# Redesigning a minibinder for a Blautia wexlerae mechanosensitive ion channel family protein

Target sequence: MKPFQVGDYIIIAQQTSCEGTVYKIEICYTTLLSIDNKHIVIPNGTLSNSIITNVTARDLCKLKIKVGISYDSGIQKAKEILEEILHNDEDTKDDKGMVRFVDELGENAVIMGLRVWVATDKYWSVKWRLNQLIKEAFDANGIEIPYNQVHVKEESRI

Starting binder sequence: SLRIVIELLKFLYQDKIEYQEEIKNHPEDREELQELLPKTENKIPQLERMKRILEEEERRRNQ

Structure prediction before any mutation:
Amino acid sequence: MKPFQVGDYIIIAQQTSCEGTVYKIEICYTTLLSIDNKHIVIPNGTLSNSIITNVTARDLCKLKIKVGISYDSGIQKAKEILEEILHNDEDTKDDKGMVRFVDELGENAVIMGLRVWVATDKYWSVKWRLNQLIKEAFDANGIEIPYNQVHVKEESRI
Amino acid sequence: SLRIVIELLKFLYQDKIEYQEEIKNHPEDREELQELLPKTENKIPQLERMKRILEEEERRRNQ
């Protein structure tokens, strides 16, 4: 298990401590973003010899859900509904979720997706609850979700 | 239909703007967003051309 990942706020105890949010991790260097938006570039060898306090470390995993909807004027409404669901749920409201267009246009459906970080031990309960909330909210707003769908296929027709 | 193309373009332009901002402001998603942004941008020109064609057809029908 790695001591930190991109996005974590860490404090590094060396000669002079430095701290910030991990901005990127490269082969030889790690860059932090300080609270005043300065980039702090640290050799990875230095990090290996340092005491690292990870202020934001959590056991999280990435939850992805795909949903197909009709092309009608409900696309923007569906996006707003999905965003509201993520912002109101106790296990997802504190993370920035992302609702986006996914992969390929279906013949009569747009495939939308959401992505959110959730606690690993809550992954399946959140997945099930969000699917139920999405169905209920789309039904209440007249948005149809196809059941057994012709999925997005990866074909070489561009 | 013209309406569908307009809605798709609106959605894609919103995604493009959001991805560009997220890449700047949220490094934890940067790698994924840098893969998604070109896919979004690649769809826009074809839909814009289709939109122009459908608008011209609609105008000629209404004369």

All structures and outcomes described here come from computer predictions, not from laboratory measurements.

## 1. E28->H

E28 sits in the binder's second helix, with no contacts to assign because the starting design cannot be placed reliably on the target. Histidine here is predicted to weaken binding. The placement stays uncertain, leaving no structural explanation, and the starting design remains the parent.

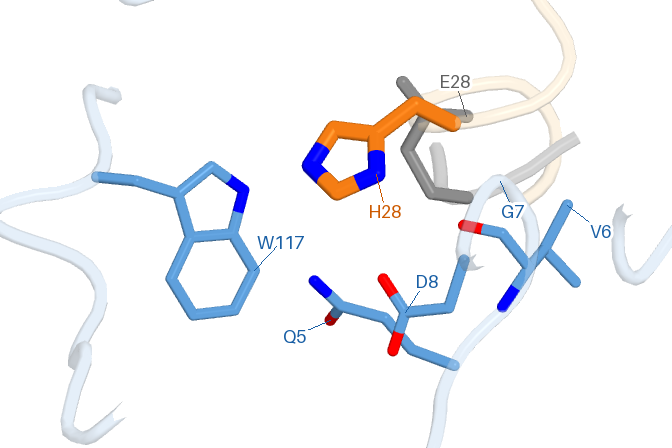
E28->H near target G7, D8 and W117, with the old side chain in gray, the new one in orange and target residues in blue. These views use one predicted model apiece and draw its polar contacts as dashes; the discussion ignores those that don't recur across predictions.

## 2. K10->F/Q14->E

These replacements trade a positive charge for an aromatic ring and add an acid, both in the first helix of the still unplaced parent. Predicted affinity decreases. Again no dependable binding mode emerges, and the two effects cannot be separated.

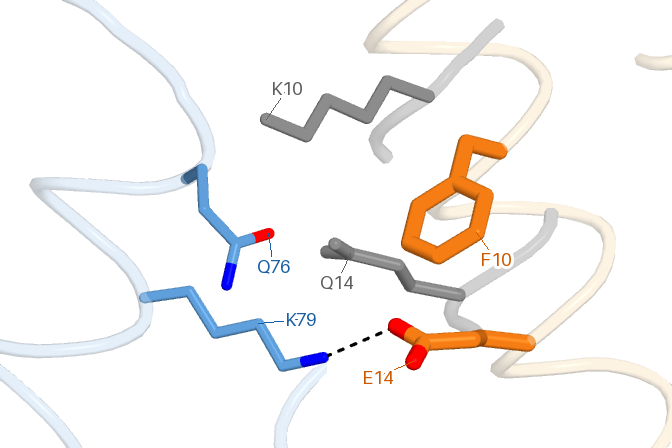
K10->F/Q14->E with target Q76 and K79.

## 3. F11->A

A bulky ring in the first helix, its contacts unknown, shrinks to a methyl group. Predicted affinity rises sharply, and this variant becomes the parent.

The binder now takes up a well-defined position, with a backbone hydrogen bond linking A11 and target K79. Phenylalanine probably kept the helix from settling against the target, whereas alanine needs little room and favors helical structure.

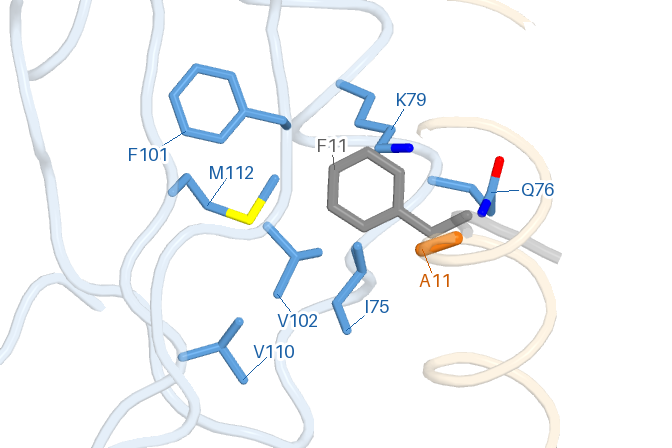
F11->A among target I75, Q76, K79, F101 and V102.

## 4. E7->K/A11->T/K43->L/L47->T

In the first helix, E7 lies against target G74 and I75 and hydrogen bonds to the backbone of I75 and Q76, while A11 bonds with K79. In the second, K43 bonds to the backbone of target D103, and both K43 and L47 rest on L105.

The combination is predicted to weaken binding greatly. The binder shifts: K7 has no lasting contact, T11 and T47 only graze the target, and L43 meets target V102. Branched threonine may crowd the space that suited alanine, though any of the four replacements could contribute.

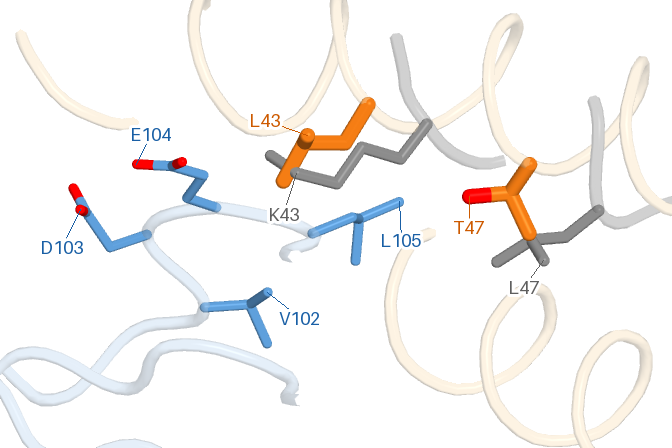
K43->L/L47->T beside target V102, D103, E104 and L105.

## 5. D15->Y

D15, in the first helix, forms a salt bridge with target K79, lies against F101 and hydrogen bonds to the backbone of V102. With tyrosine, predicted affinity falls steeply, and the binder can no longer be placed reliably. A large neutral ring probably cannot stand in for a compact acid that serves both a lysine and the target's backbone.

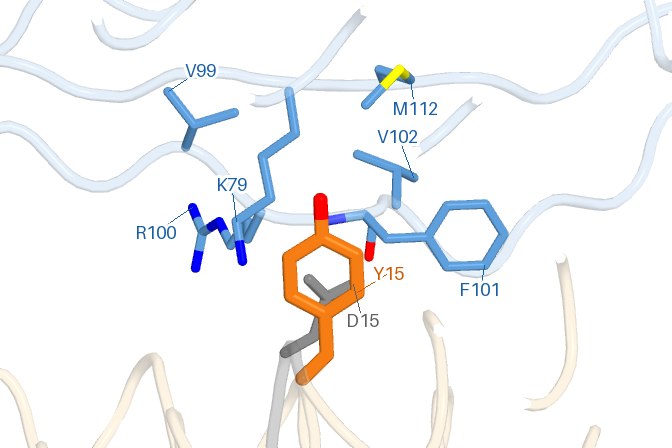
D15->Y with target K79, F101 and V102.

## 6. E18->L/D29->N/E32->Q/Q46->V

Three of the binder's acids become neutral: E18 pairs with target R100, D29 with K62 while also bonding to W117, and E32 with K62, K64 and R115. Q46 only brushes target I158.

Predicted affinity decreases heavily, and no convincing binding mode survives. The likely cause is lost charge complementarity with this basic surface, since even similarly shaped amides cannot form salt bridges. The share of each replacement is unknown.

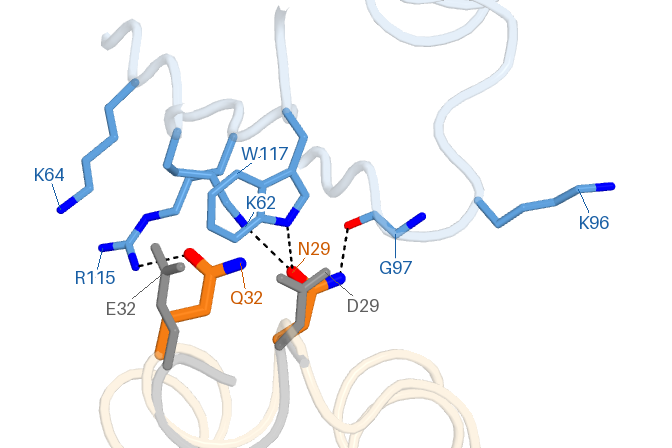
D29->N/E32->Q near target K62, K64, R115 and W117.

## 7. Q14->E/E41->I/Q46->R/L47->S

In the parent, Q14 hydrogen bonds to target Q76, E41 has no steady partner, Q46 skims I158 and L47 leans on L105. Together these replacements are predicted to weaken binding substantially.

E14 keeps the bond to Q76 and adds a salt bridge with K79, but I41, R46 and S47 make no lasting contact. Binder L8 moves from target Y71 to L105, and H26 leaves K96 and G97 for W117. That rearrangement may outweigh the added salt bridge, though its cause is unclear.

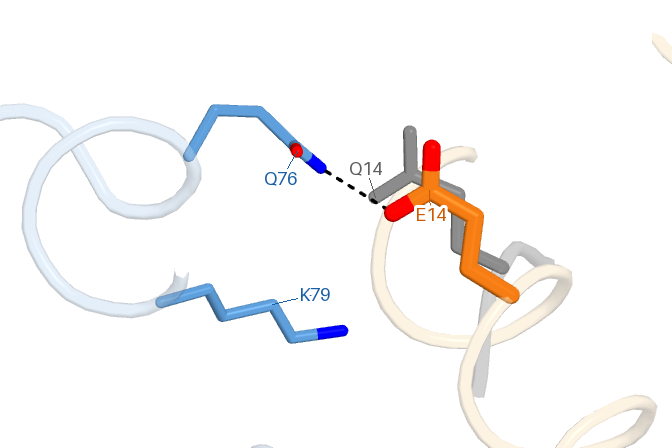
Q14->E with target Q76 and K79.

## 8. E7->D/Q14->E/E22->M/E28->H

E7 touches target G74, I75 and Q76, Q14 bonds to Q76, E22 rests on V99 and E28 barely reaches K96. Predicted affinity is essentially unchanged, so the parent stays.

E14 again pairs with target K79, M22 covers G97 and V99, and H28 meets G7 and D8. Meanwhile, D7 loses contact, binder H26 loses its bond to the K96 backbone, and D29 approaches the like charge of target D95. The gains and losses plausibly cancel.

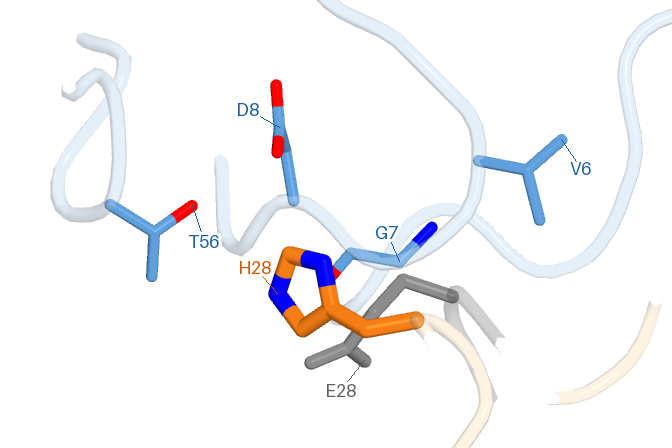
E28->H near target V6, G7 and D8, with the old binder overlaid on the new pose.

## 9. E7->D/K43->M

This pair shortens the acid beside target I75 and Q76 and replaces the lysine that bonds to the D103 backbone and touches L105. It is predicted to strengthen binding, and both replacements enter the parent.

D7 has no steady contact, but M43 spreads over target V102, E104 and L105. Binder L8 also reaches L105, and K39 gains a salt bridge with D103, despite approaching target K66. Flexible, nonpolar methionine seems well suited to this largely greasy patch, although neither replacement is tested alone.

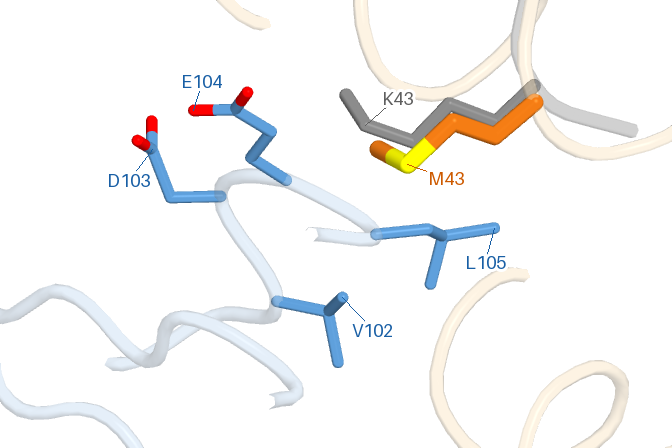
K43->M against target V102, D103, E104 and L105.

## 10. E18->D/L33->D

E18 pairs with target R100, and L33, in the second helix, sits against V99. With aspartate at both positions, predicted affinity falls.

D18 keeps its salt bridge, while D33 gives up V99 to pair with target R115. Binder L36 loses its contact with R115, and M43 with V102. The new charge pairing apparently does not repay the lost nonpolar packing.

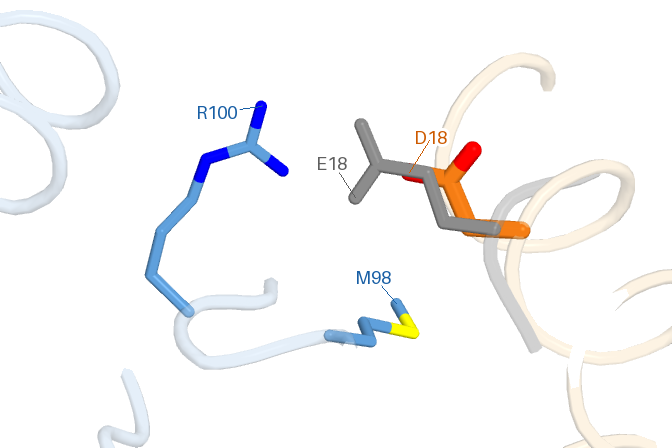
E18->D near target M98 and R100, with the old binder overlaid on the new pose.

## 11. E28->A

In the current parent, E28 has no lasting contact with the target. Trimming it to alanine is predicted to weaken binding. A28 makes no steady contact either, so the interface offers no explanation.

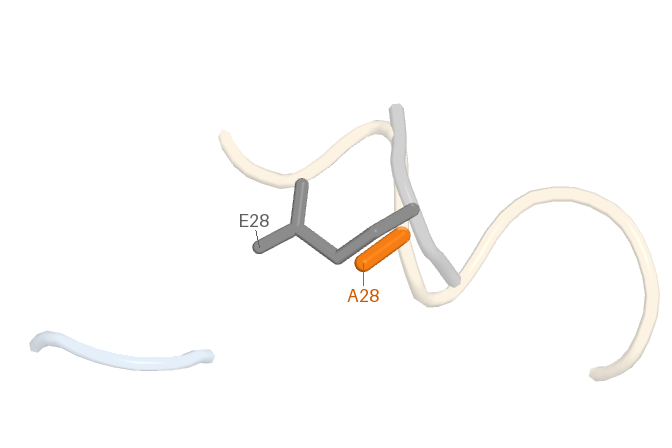
E28->A, with no target residue close enough to draw.

## 12. E18->D/H26->D

E18 is the partner of target R100. H26, in the loop between the binder's helices, lies against target K96 and G97 and hydrogen bonds to the K96 backbone. Predicted affinity decreases markedly.

The binder shifts, and neither new aspartate holds a contact. Binder D15 turns to R100, abandoning F101 and V102. Since D18 keeps its salt bridge in variant 10, losing the histidine is the likelier trigger.

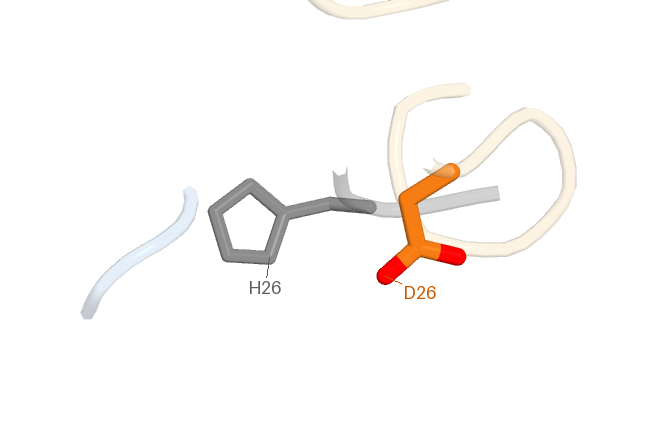
H26->D, with the old binder overlaid on the new pose and no target residue close enough to draw.

## 13. E18->D/N42->R/L47->S/E56->V

E18 pairs with target R100 and L47 touches L105, while N42 and E56 in the second helix have no steady partners. Predicted affinity holds about level, and the parent is retained.

D18 still reaches R100, S47 just grazes L105, and R42 and V56 stay off the target. A large side chain at 47 thus seems dispensable here, which cautions against blaming serine alone for variant 7.

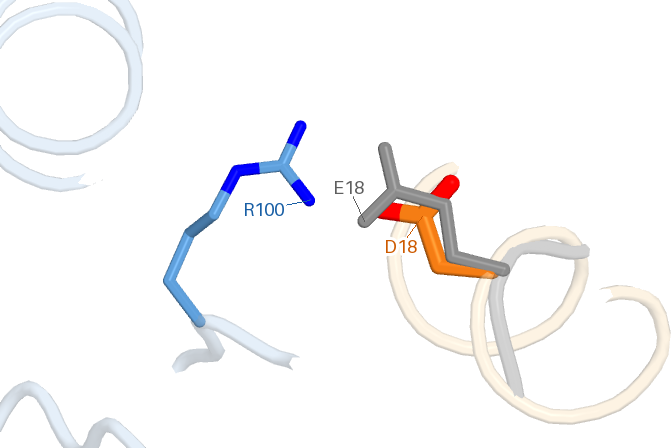
E18->D with target R100.

## 14. Q46->R

Q46, in the second helix, makes no sustained contact in this parent. Arginine leaves predicted affinity much the same and is not adopted. It only brushes target L105, probably too lightly for its charge or length to matter.

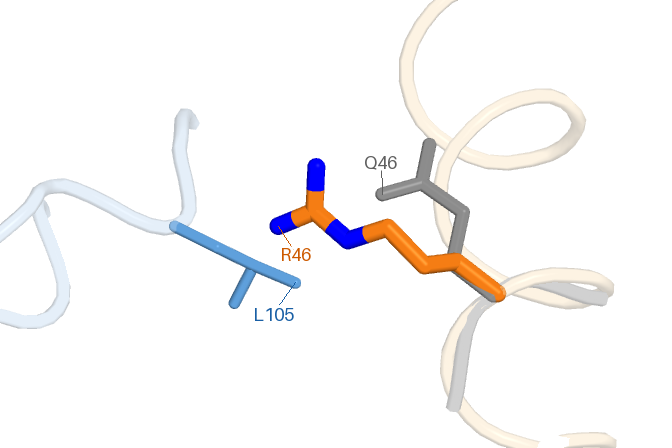
Q46->R near target L105.

## 15. K24->R

K24 lies late in the first helix and has no regular partner on the target. Predicted affinity barely moves. R24 keeps the positive charge and likewise stays out of the interface, so the parent stands.

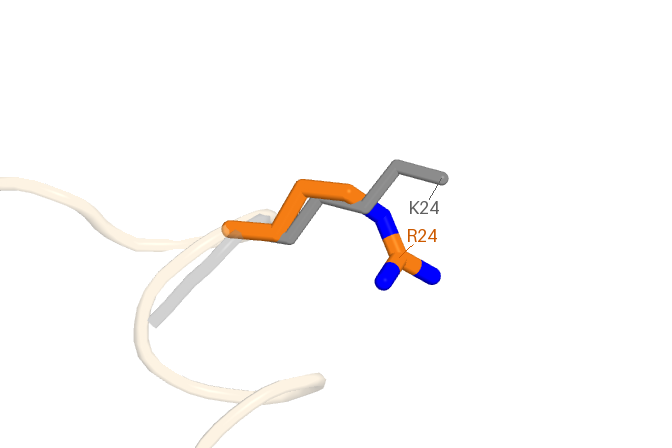
K24->R, with no target residue near enough to show.

## 16. D29->Q/L36->Q

In the second helix, D29 forms a salt bridge with target K62, and L36 nestles against F101 and R115. Two glutamines are predicted to weaken binding severely.

Q29 bonds to the backbone of target G97, while Q36 still touches F101 and bonds to D103. These hydrogen bonds appear to be poor substitutes for a charge pair and a nonpolar side chain, though either replacement could dominate the loss.

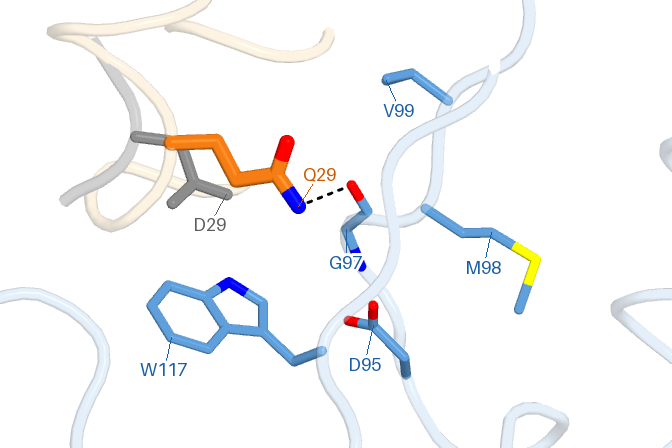
D29->Q near target G97 and W117, with the old binder overlaid on the new pose.

## 17. L47->M

The leucine resting on target L105 gives way to a more flexible nonpolar residue. Predicted affinity stays about the same, as does the parent. M47 also rests on L105, suggesting that either side chain can do this modest job.

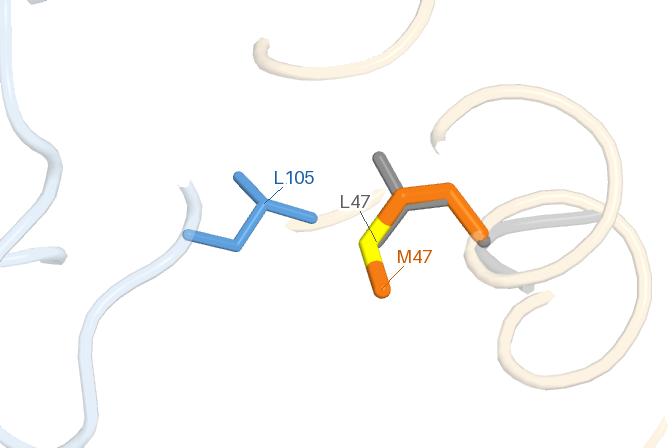
L47->M beside target L105, with the old binder overlaid on the new pose.

## 18. E18->D/Y19->F/E28->A/Q46->R

E18 pairs with target R100, and its neighbor Y19 lies against F101. E28 and Q46 have no steady contacts. Predicted affinity increases, and all four replacements pass into the parent.

F19 touches both V99 and F101 on the target, and D18 keeps R100. A28 lightly brushes V6, G7 and W117, R46 has no lasting contact, and binder E32 loses its bridge to K64. Dropping the tyrosine hydroxyl may improve the fit to a nonpolar patch. That fits with E28->A and Q46->R not helping separately, but Y19->F is never isolated.

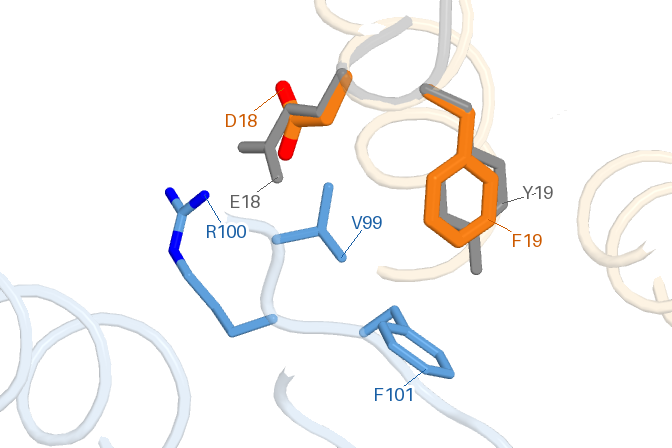
E18->D/Y19->F with target V99, R100 and F101.

## 19. H26->D/D29->W

H26 holds the binder's loop against target K96 and G97, while D29 pairs with K62 and hydrogen bonds to W117. This time predicted affinity falls.

W29 spreads across target K62, G97, R115, V116 and W117 and bonds to the K96 backbone. However, it cannot form a salt bridge, D26 has no steady contact, and binder E22 loses M98 and V99. The broad tryptophan contact seems insufficient to replace those interactions.

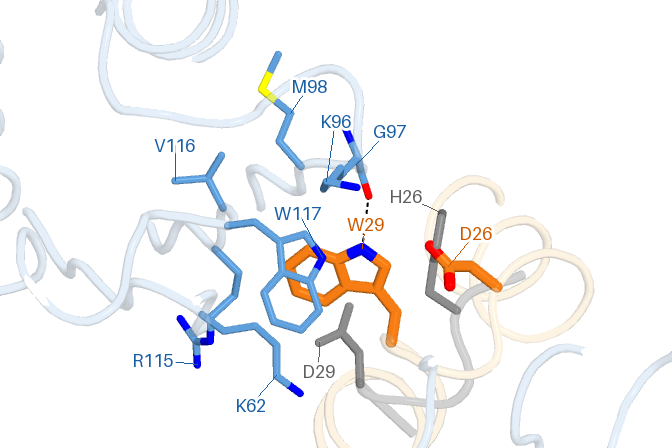
H26->D/D29->W among target K62, K96, G97, R115 and W117.

## What this target wants from a binder

The best design is variant 18, with a confidently modelled interface and far higher predicted affinity than the start. It carries E7->D/F11->A/E18->D/Y19->F/E28->A/K43->M/Q46->R.

Final binder sequence: SLRIVIDLLKALYQDKIDFQEEIKNHPADREELQELLPKTENMIPRLERMKRILEEEERRRNQ

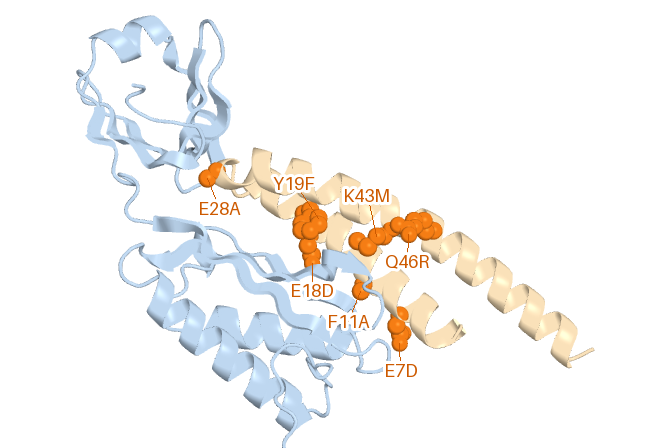
The final complex, with the target in pale blue, the binder in pale orange and side chains that differ from the start as orange spheres.

The predictions favor a small residue at binder position 11 and a compact acid at 15, both engaging target K79. These have the clearest support from single replacements. Evidence from combined replacements also favors acids facing the target's other basic residues: aspartate or glutamate at 18 for R100, D29 for K62, and E32 for K62 and R115. In the loop, H26 appears to secure the binder against target K96 and G97.

Nonpolar side chains supply the rest of the favored fit. Binder F19, L33 and L36 cover target V99 and F101, while L12 and M43 meet V102. Binder I4 and L8, never varied, lie against target Y71. Positions 24, 46 and 47 tolerate some change.

The predictions argue against bulk at 11 or 15, neutralizing the paired acids, aspartate at 26, and polar residues at 33 or 36, although several of these appear only in combination. An extra salt bridge or a larger contact surface is not expected to help if it displaces the interactions already holding the binder in place.